# Redesigning a minibinder, swap by swap

The target is a histone deacetylase domain-containing protein from a Methanosarcinales archaeon.

Target sequence: MHTQEMGTLDVHSEWKDVKVLNPMAGNNKDYIKEIENYIHDIRYVDIVGVSAGFDSYKKDMGKKLTTFDFYLIGRLIKKFTKRMGHGRRFAILEGGYYLPDLGKNVLAFCQGFE

Starting binder: MIVLSESPDRSPVELRQDDDEVVIEIPRRGLVFEFPREPVIRARRDGLVVLVVTLSGDPDSPASRARVRVRRRR

Here is the predicted structure of the unmutated complex.
């Protein structure tokens, strides 16, 4: 059995009942659309985990997401898990080096996700 | 990154918490999610919500090295 390390969340690529989405889109709208499209047709999952990297912020290294996008992503995942009938979700709040806005970005994500 | 535990039918999900570990288990799938100590856990009527805070601004901080480990139970 092999472990594939992806940031702070360890997953095994040979496990077919554990799916991983790592959105690759280069702009914020397509990034969020990629998430929406991926979860749209899923019938059921037991739990959702999010490795939420705040360095994807437009003023941070990733140069992509707005503060509101963090809220939208959190809300998307919350709604998805509620549609599954259980609401089970976890997140790892990590990264983020543009300190002036880090607090508001984290708050935005949590407001959508909690 | 988004990780999904996909299954064809509903499985019981168990939360176990003691002095040294916080763990979510899906016994019918043999899956175990091991959390670092002191995750934030919310009430079940809003769903099971677990937040692991590794934000420090300092990559050398112990918080920056925290992991959620997903493993297969034997």
């Amino acid at each position: 059995m092999h472990t594939q390390e992806m940031g702070t969340l360890d997953v095994h690529s040979e496990w077919k009942d554990v799916k991983v989405l790592n959105p690759m889109a280069g702009n914020n709208k397509d990034y969020i659309k990629e998430i929406e499209n991926y979860i749209h047709d899923i019938r059921y999952v037991d739990i959702v985990g999010v490795s939420a990297g705040f360095d994807s912020y437009k003023k941070d290294m990733g140069k992509k997401l707005t503060t509101f996008d963090f809220y939208l992503i959190g809300r998307l995942i919350k709604k998805f898990t509620k549609r599954m009938g259980h609401g089970r979700r976890f997140a790892i709040l990590e990264g983020g080096y543009y300190l002036p806005d880090l607090g508001k970005n984290v708050l935005a994500f949590c407001q959508g996700f909690e | 990154m988004i990780v999904l535990s996909e299954s064809p039918d509903r499985s019981p999900v168990e939360l176990r918490q003691d002095d040294d570990e916080v763990v979510i288990e899906i016994p019918r799938r043999g899956l175990v999610f091991e959390f670092p100590r002191e995750p934030v856990i919310r009430a079940r009527r809003d769903g099971l919500v677990v937040l692991v805070v590794t934000l420090s601004g300092d990559p050398d901080s112990p918080a920056s090295r925290a992991r959620v480990r997903v493993r297969r139970r034997r």

Nothing here is measured; every structure and outcome is a computed prediction.

## Step 1: I to E at position 2, L to A at 4, V to G at 13, L to M at 51

Problem: How do these swaps compare with the starting binder, our first reference?

Solution: The variant is far inferior by the score. In the reference, binder I2 touches target L21 and I35, and binder L4 touches target Y38, V45 and V48. The variant cannot be placed reliably. Charging or shrinking these hydrophobic anchors may be responsible, but no swap is isolated.

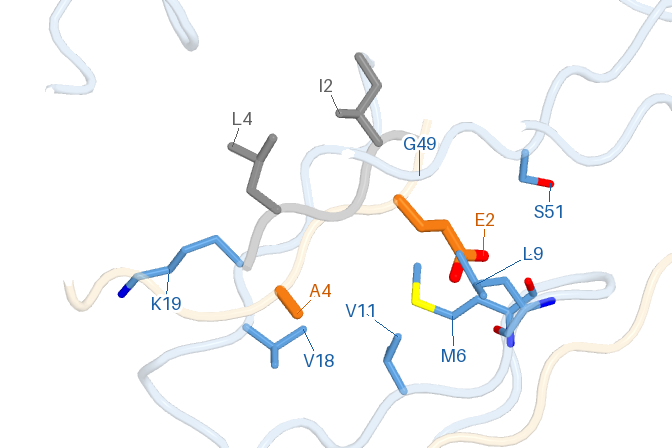
I to E at 2 and L to A at 4 on the reference's pose (old gray, new orange), near target L9 and K19 (blue). Each close-up shows one of several predicted models, with close polar atoms joined by dashes; the discussion ignores those that don't recur across predictions.

## Step 2: V to E at position 50, R to W at 67

Problem: What do a strand acid and a loop aromatic bring?

Solution: A much weaker binder is expected. Binder V50 pairs with the backbone of target R89 and A91, and binder R67 forms a salt bridge with target E5. No dependable complex emerges after the swaps, and either could be why.

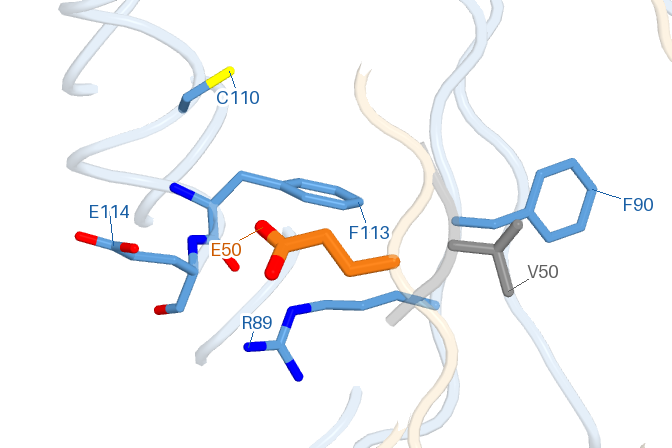
V to E at 50, near target R89 and F90.

## Step 3: R to D at position 45

Problem: Does reversing a loop charge matter?

Solution: The score is about level, so the reference stays. Neither residue holds a steady target contact, which probably explains the tolerance.

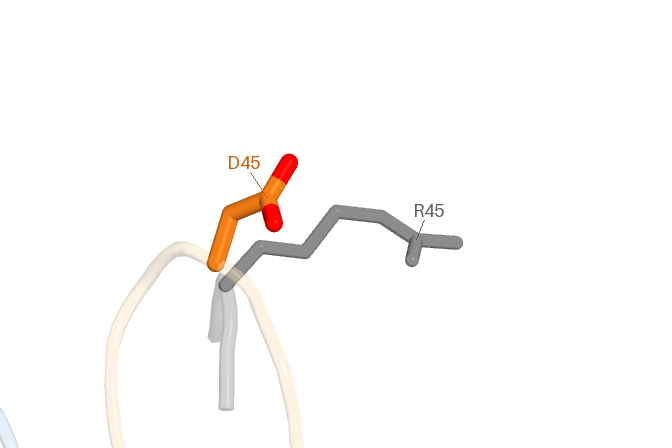
R to D at 45, with no target residue close enough to draw.

## Step 4: F to Y at position 33, V to I at 50, L to K at 51, L to R at 55

Problem: How does this more polar set fare?

Solution: By the score it is far inferior. The original residues cover target I47, F90, L93 and F113, and the variant's placement is uncertain. Added charges plausibly suit this greasy surface poorly.

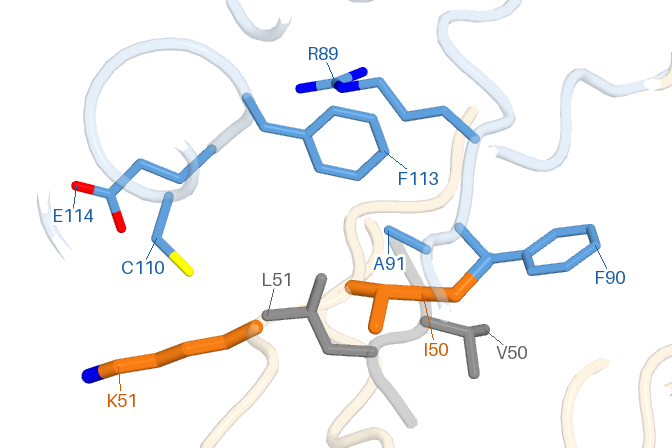
V to I at 50 and L to K at 51, near target F90 and F113.

## Step 5: E to Y at position 6, V to Y at 50

Problem: What happens with a tyrosine in each of two strands?

Solution: The design is expected to be a weaker binder. Binder E6 lies against target K19, and binder V50 against target F90. The rings may crowd these sites, though no trustworthy pose exists to check.

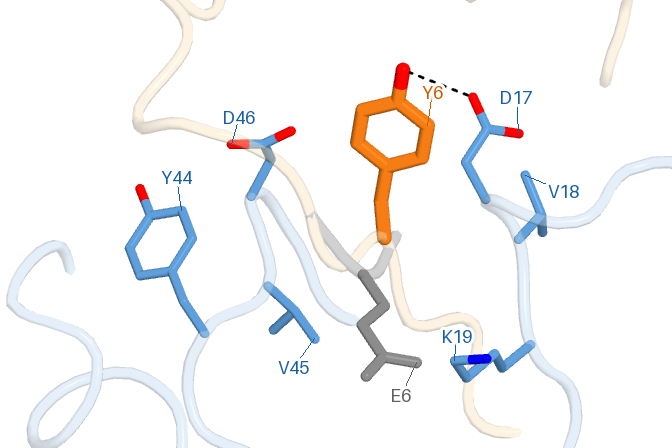
E to Y at 6, near target D17 and K19.

## Step 6: V to S at position 3, E to P at 6, I to L at 26, G to V at 47

Problem: What follows from these strand and loop swaps?

Solution: The outcome is far inferior by the score. Binder V3 and E6 make backbone hydrogen bonds to target G49 and D17; the variant finds no clear position. Proline lacks an amide hydrogen and may disrupt strand pairing, but it is one of four suspects.

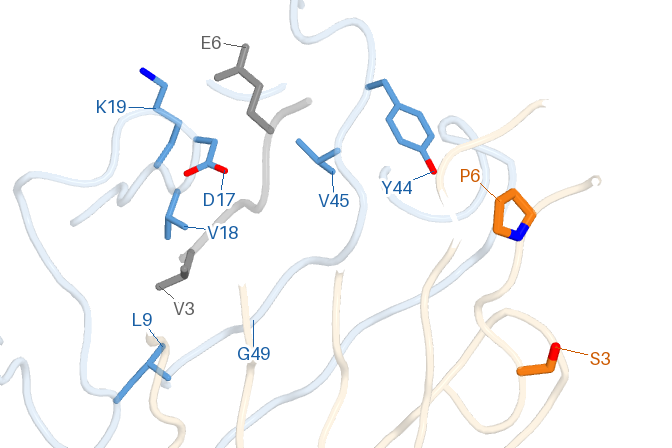
V to S at 3 and E to P at 6 on the reference's pose, near target D17 and G49.

## Step 7: D to G at position 46, V to A at 68

Problem: What does trimming two loop residues do?

Solution: The variant is superior by the score and becomes the reference. Binder D46 only grazes the target, and G46 has no steady contact. Binder A68 keeps a backbone bond to target T8 but gives up D10, L9 and I92. Meanwhile, binder I24 and F35 gain packing on target F90 and I92, respectively. The binder may settle better, though neither swap can be credited alone.

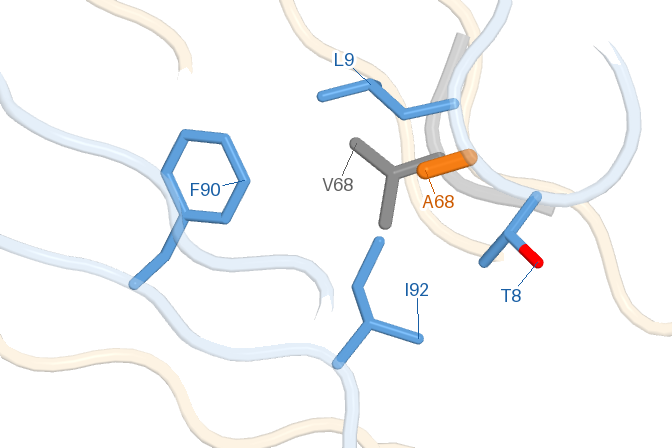
V to A at 68, near target T8, L9 and I92.

## Step 8: I to F at position 2

Problem: Does a ring suit this strand position?

Solution: Weaker binding is predicted. Binder I2 bonds to the backbone of target L21 and nestles against L21 and I35, whereas F2 merely brushes the target. Shape appears to matter alongside hydrophobicity.

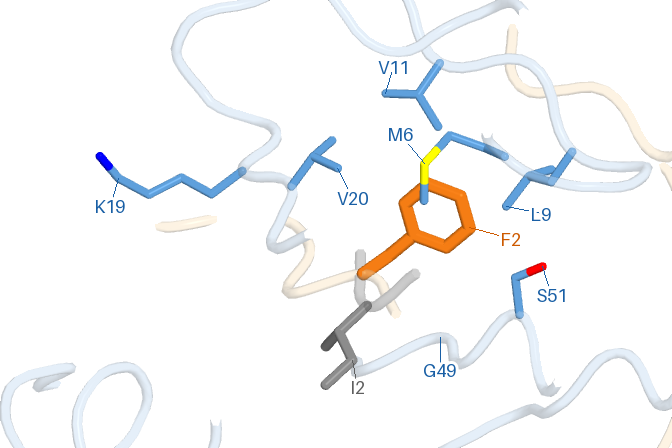
I to F at 2, near target K19, V20 and G49.

## Step 9: F to V at position 35

Problem: How does a smaller hydrophobic residue serve this strand?

Solution: It is expected to make a much weaker binder. Binder F35 spans target F90 and I92, and with valine the complex becomes uncertain. Valine is probably too short to fill that space, or to support the binder's fold.

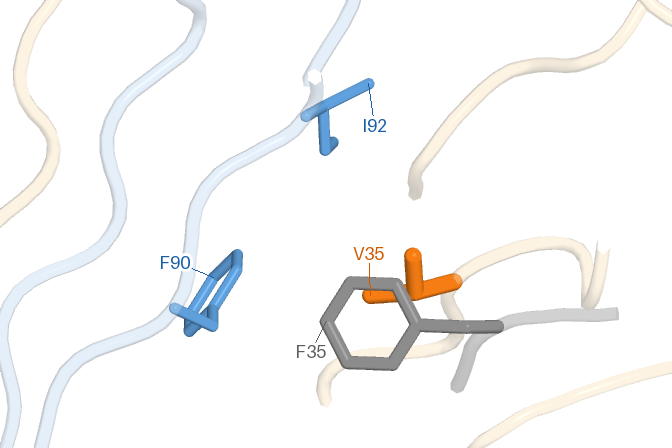
F to V at 35, near target F90 and I92.

## Step 10: V to Y at position 3, L to A at 51

Problem: What if one strand residue grows and another shrinks?

Solution: The pair is far inferior by the score. Binder V3 contacts target L9 and V11, and binder L51 covers target F113 and E114. With no reliable placement for the variant, crowding and lost packing both remain possible.

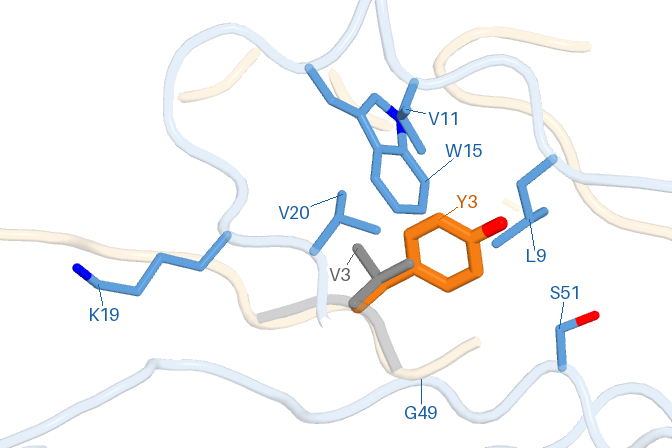
V to Y at 3, near target L9 and V11.

## Step 11: V to R at position 3, T to S at 54

Problem: How do a strand arginine and a loop serine compare?

Solution: Much weaker binding is expected, with no settled pose. Binder T54 normally bonds to the backbone of target L93. Serine retains a hydroxyl, so charging the hydrophobic site of binder V3 seems the likelier cause.

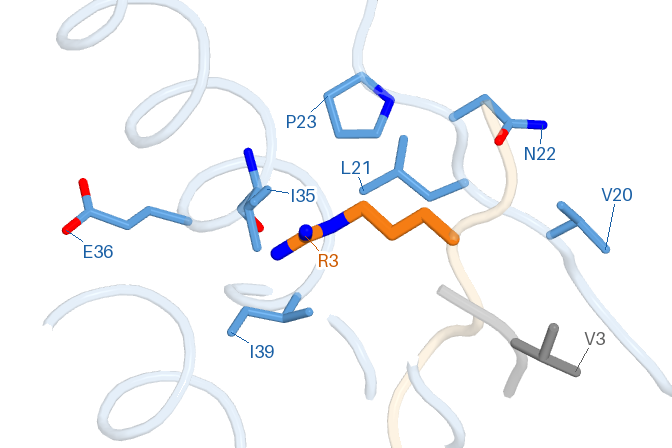
V to R at 3 on the reference's pose, near target L21 and I35.

## Step 12: S to V at position 5

Problem: What comes of making this strand residue hydrophobic?

Solution: The design is expected to be a stronger binder and is the new reference. Binder V5 loses serine's side-chain hydrogen bond to target D46, but keeps the backbone bonds to target D46 and I47 and packs against both. That packing and valine's preference for strands plausibly outweigh the loss.

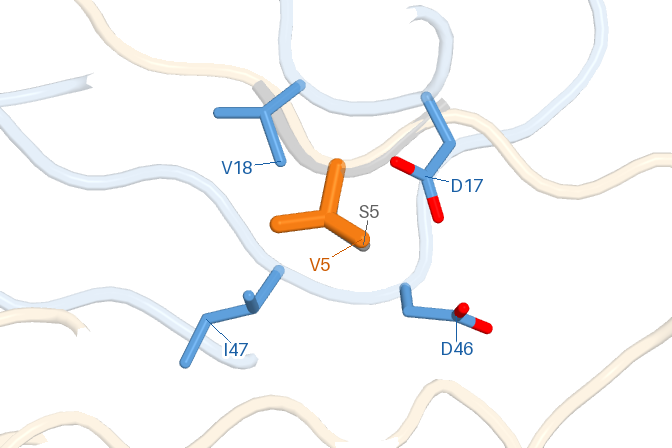
S to V at 5, near target D46 and I47.

## Step 13: I to F at position 26, R to I at 29

Problem: What does adding a ring and removing a charge do?

Solution: The result is inferior by the score. Binder F26 meets target D46 and I47 more fully than I26, while position 29 stays marginal. Binder S11 loses a hydrogen bond to target D46, but the contacts give no clear explanation.

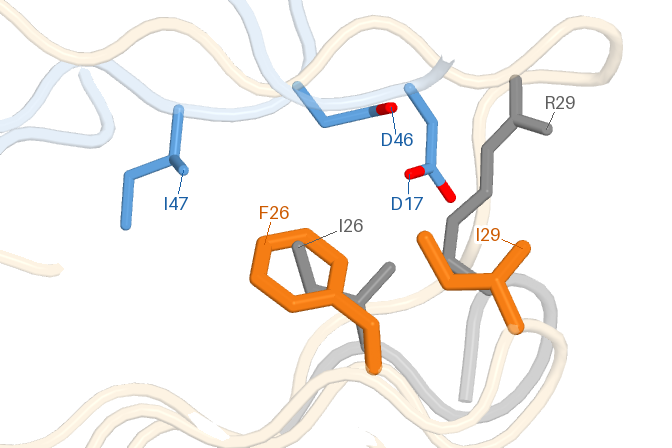
I to F at 26 and R to I at 29, near target D17, D46 and I47.

## Step 14: L to F at position 4, S to H at 11, V to L at 49, R to Y at 71

Problem: How do three rings and a leucine fare?

Solution: Superior by the score, this design becomes the reference. Like L4, binder F4 touches target Y38, V45 and F80, and it adds I39, I42 and V48. Binder H11 gains packing on target D46 and a hydrogen bond with target R88. Binder L49 reaches beyond target R89 to F113 and E114, while position 71 still only skims target W15. Fuller hydrophobic packing is a reasonable explanation, though no swap is tested alone.

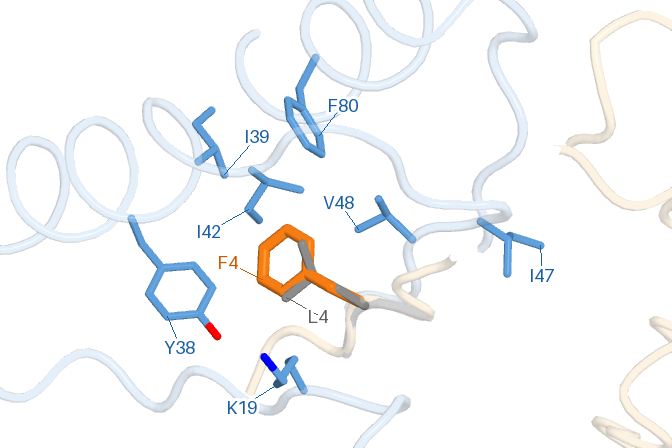
L to F at 4, near target Y38, I39, I42, V48 and F80.

## Step 15: V to L at position 70

Problem: Does one extra carbon in this strand matter?

Solution: Predicted binding is essentially unchanged, and the reference stays. Both residues rest on target V11 and W15, apparently doing the same job.

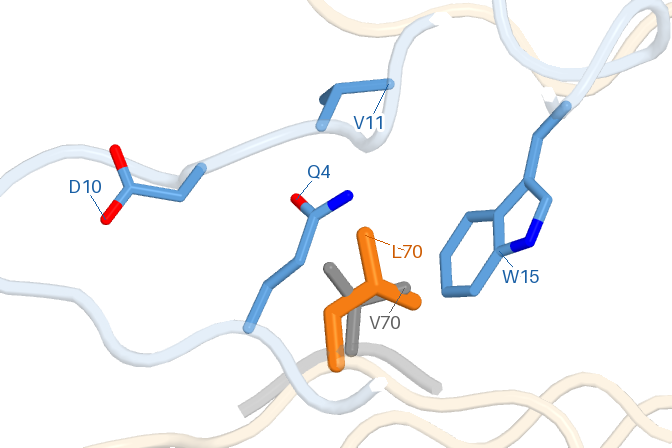
V to L at 70, near target V11 and W15.

## Step 16: G to I at position 47

Problem: What does a branched side chain do in this loop?

Solution: It is inferior by the score. Binder G47 has a backbone hydrogen bond to target R88 that isoleucine loses. The loop may need glycine's conformational freedom.

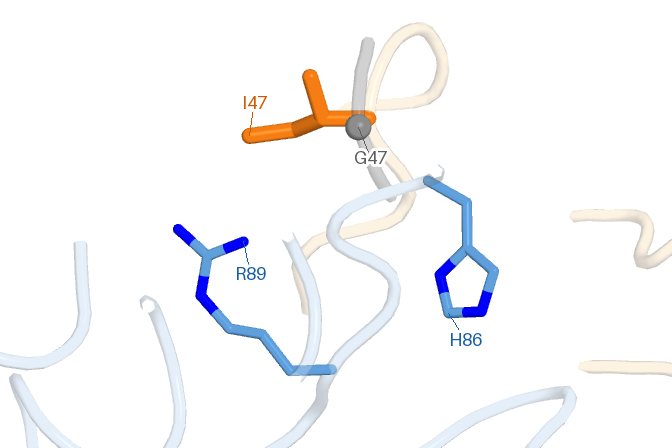
G to I at 47, near target H86 and R89.

## Step 17: V to I at position 3, I to M at 24, R to W at 44, V to F at 70

Problem: How does the binder respond to four strand swaps?

Solution: It is expected to be far weaker. In the reference, binder V3 and V70 touch target V11, and binder I24 touches target I47 and F90. Extra bulk may spoil the fit, but the variant yields no credible pose to confirm this.

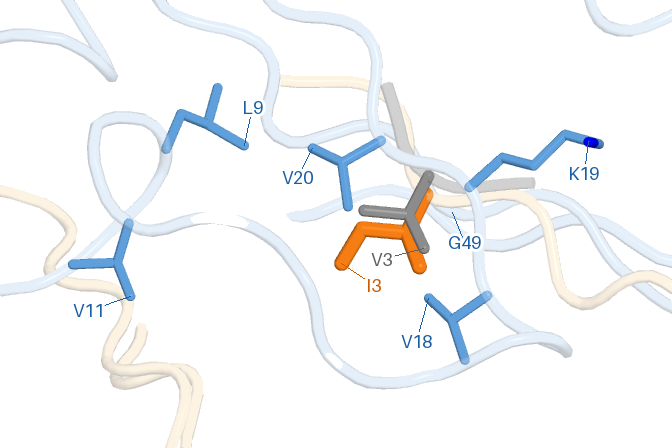
V to I at 3, near target V11 and G49.

## Step 18: A to P at position 66

Problem: What does stiffening this loop do?

Solution: The variant is comparable by the score and is not kept. Binder A66's backbone bond to target M6 disappears, suggesting that it contributes little.

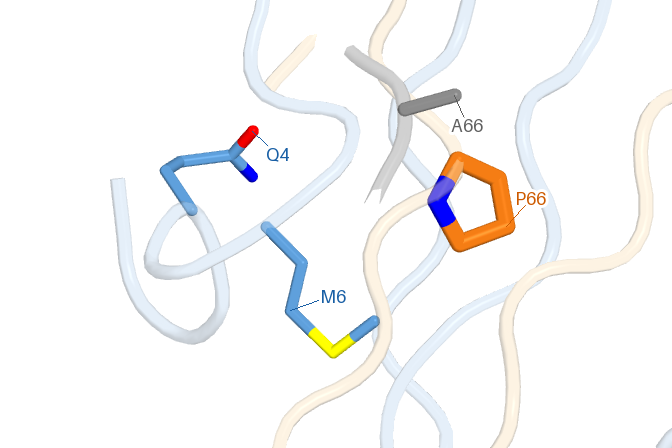
A to P at 66, near target Q4 and M6.

## Step 19: R to P at position 10, G to I at 47

Problem: How do these two loop swaps behave together?

Solution: They are far inferior by the score. Binder position 10 still touches target Y44, but position 47 again loses its bond to target R88, and binder H11 loses one to target D46. The drop exceeds that of step 16, so proline probably adds a cost.

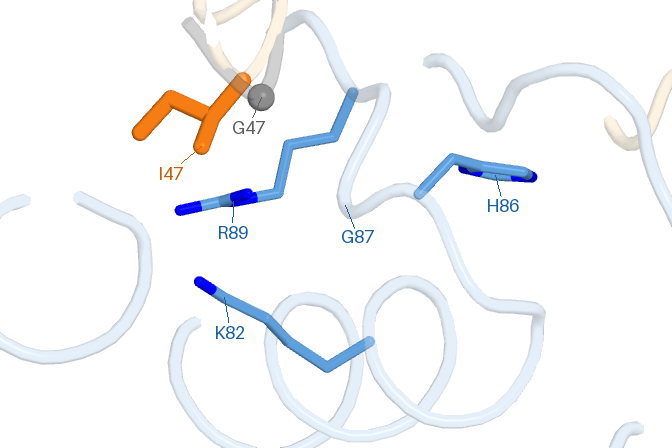
G to I at 47, near target H86, G87 and R89.

## What this target wants

The best design comes from step 14 and carries the swaps of steps 7, 12 and 14. It is expected to be a much stronger binder than the start, with a confidently predicted interface.

Final binder: MIVFVESPDRHPVELRQDDDEVVIEIPRRGLVFEFPREPVIRARRGGLLVLVVTLSGDPDSPASRARARVYRRR

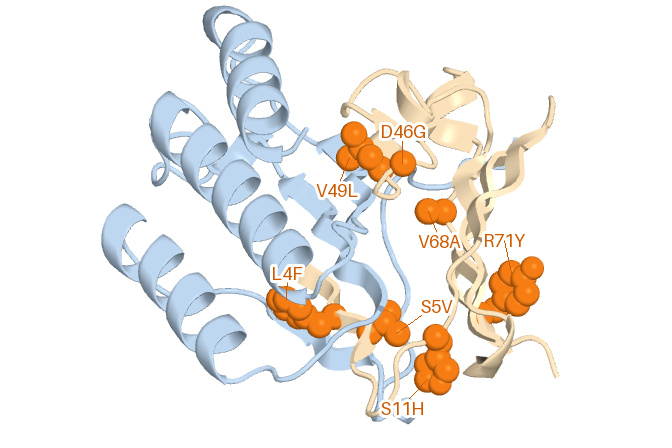
The final complex, with the target pale blue, the binder pale orange and changed side chains as orange spheres.

The predictions favor two binder strands that pair with the target's backbone, at positions 1 to 6 and around 49 to 52. In the first, they favor I2 against target L21 and I35, a compact V3, and V5 against target I47. Binder F4, introduced with other swaps, fills the hydrophobic patch around target Y38 and F80. In the second, binder L49 and L51 cover target F113, while V50 and V52 supply backbone bonds.

Nearby, the predictions favor the large binder F35 over target F90 and I92, and a flexible G47 beside target R88. They disfavor phenylalanine at binder position 2, valine at 35, isoleucine at 47 and probably proline at 10. Charges at the hydrophobic strand positions also look unfavorable, although that evidence comes only from combined swaps.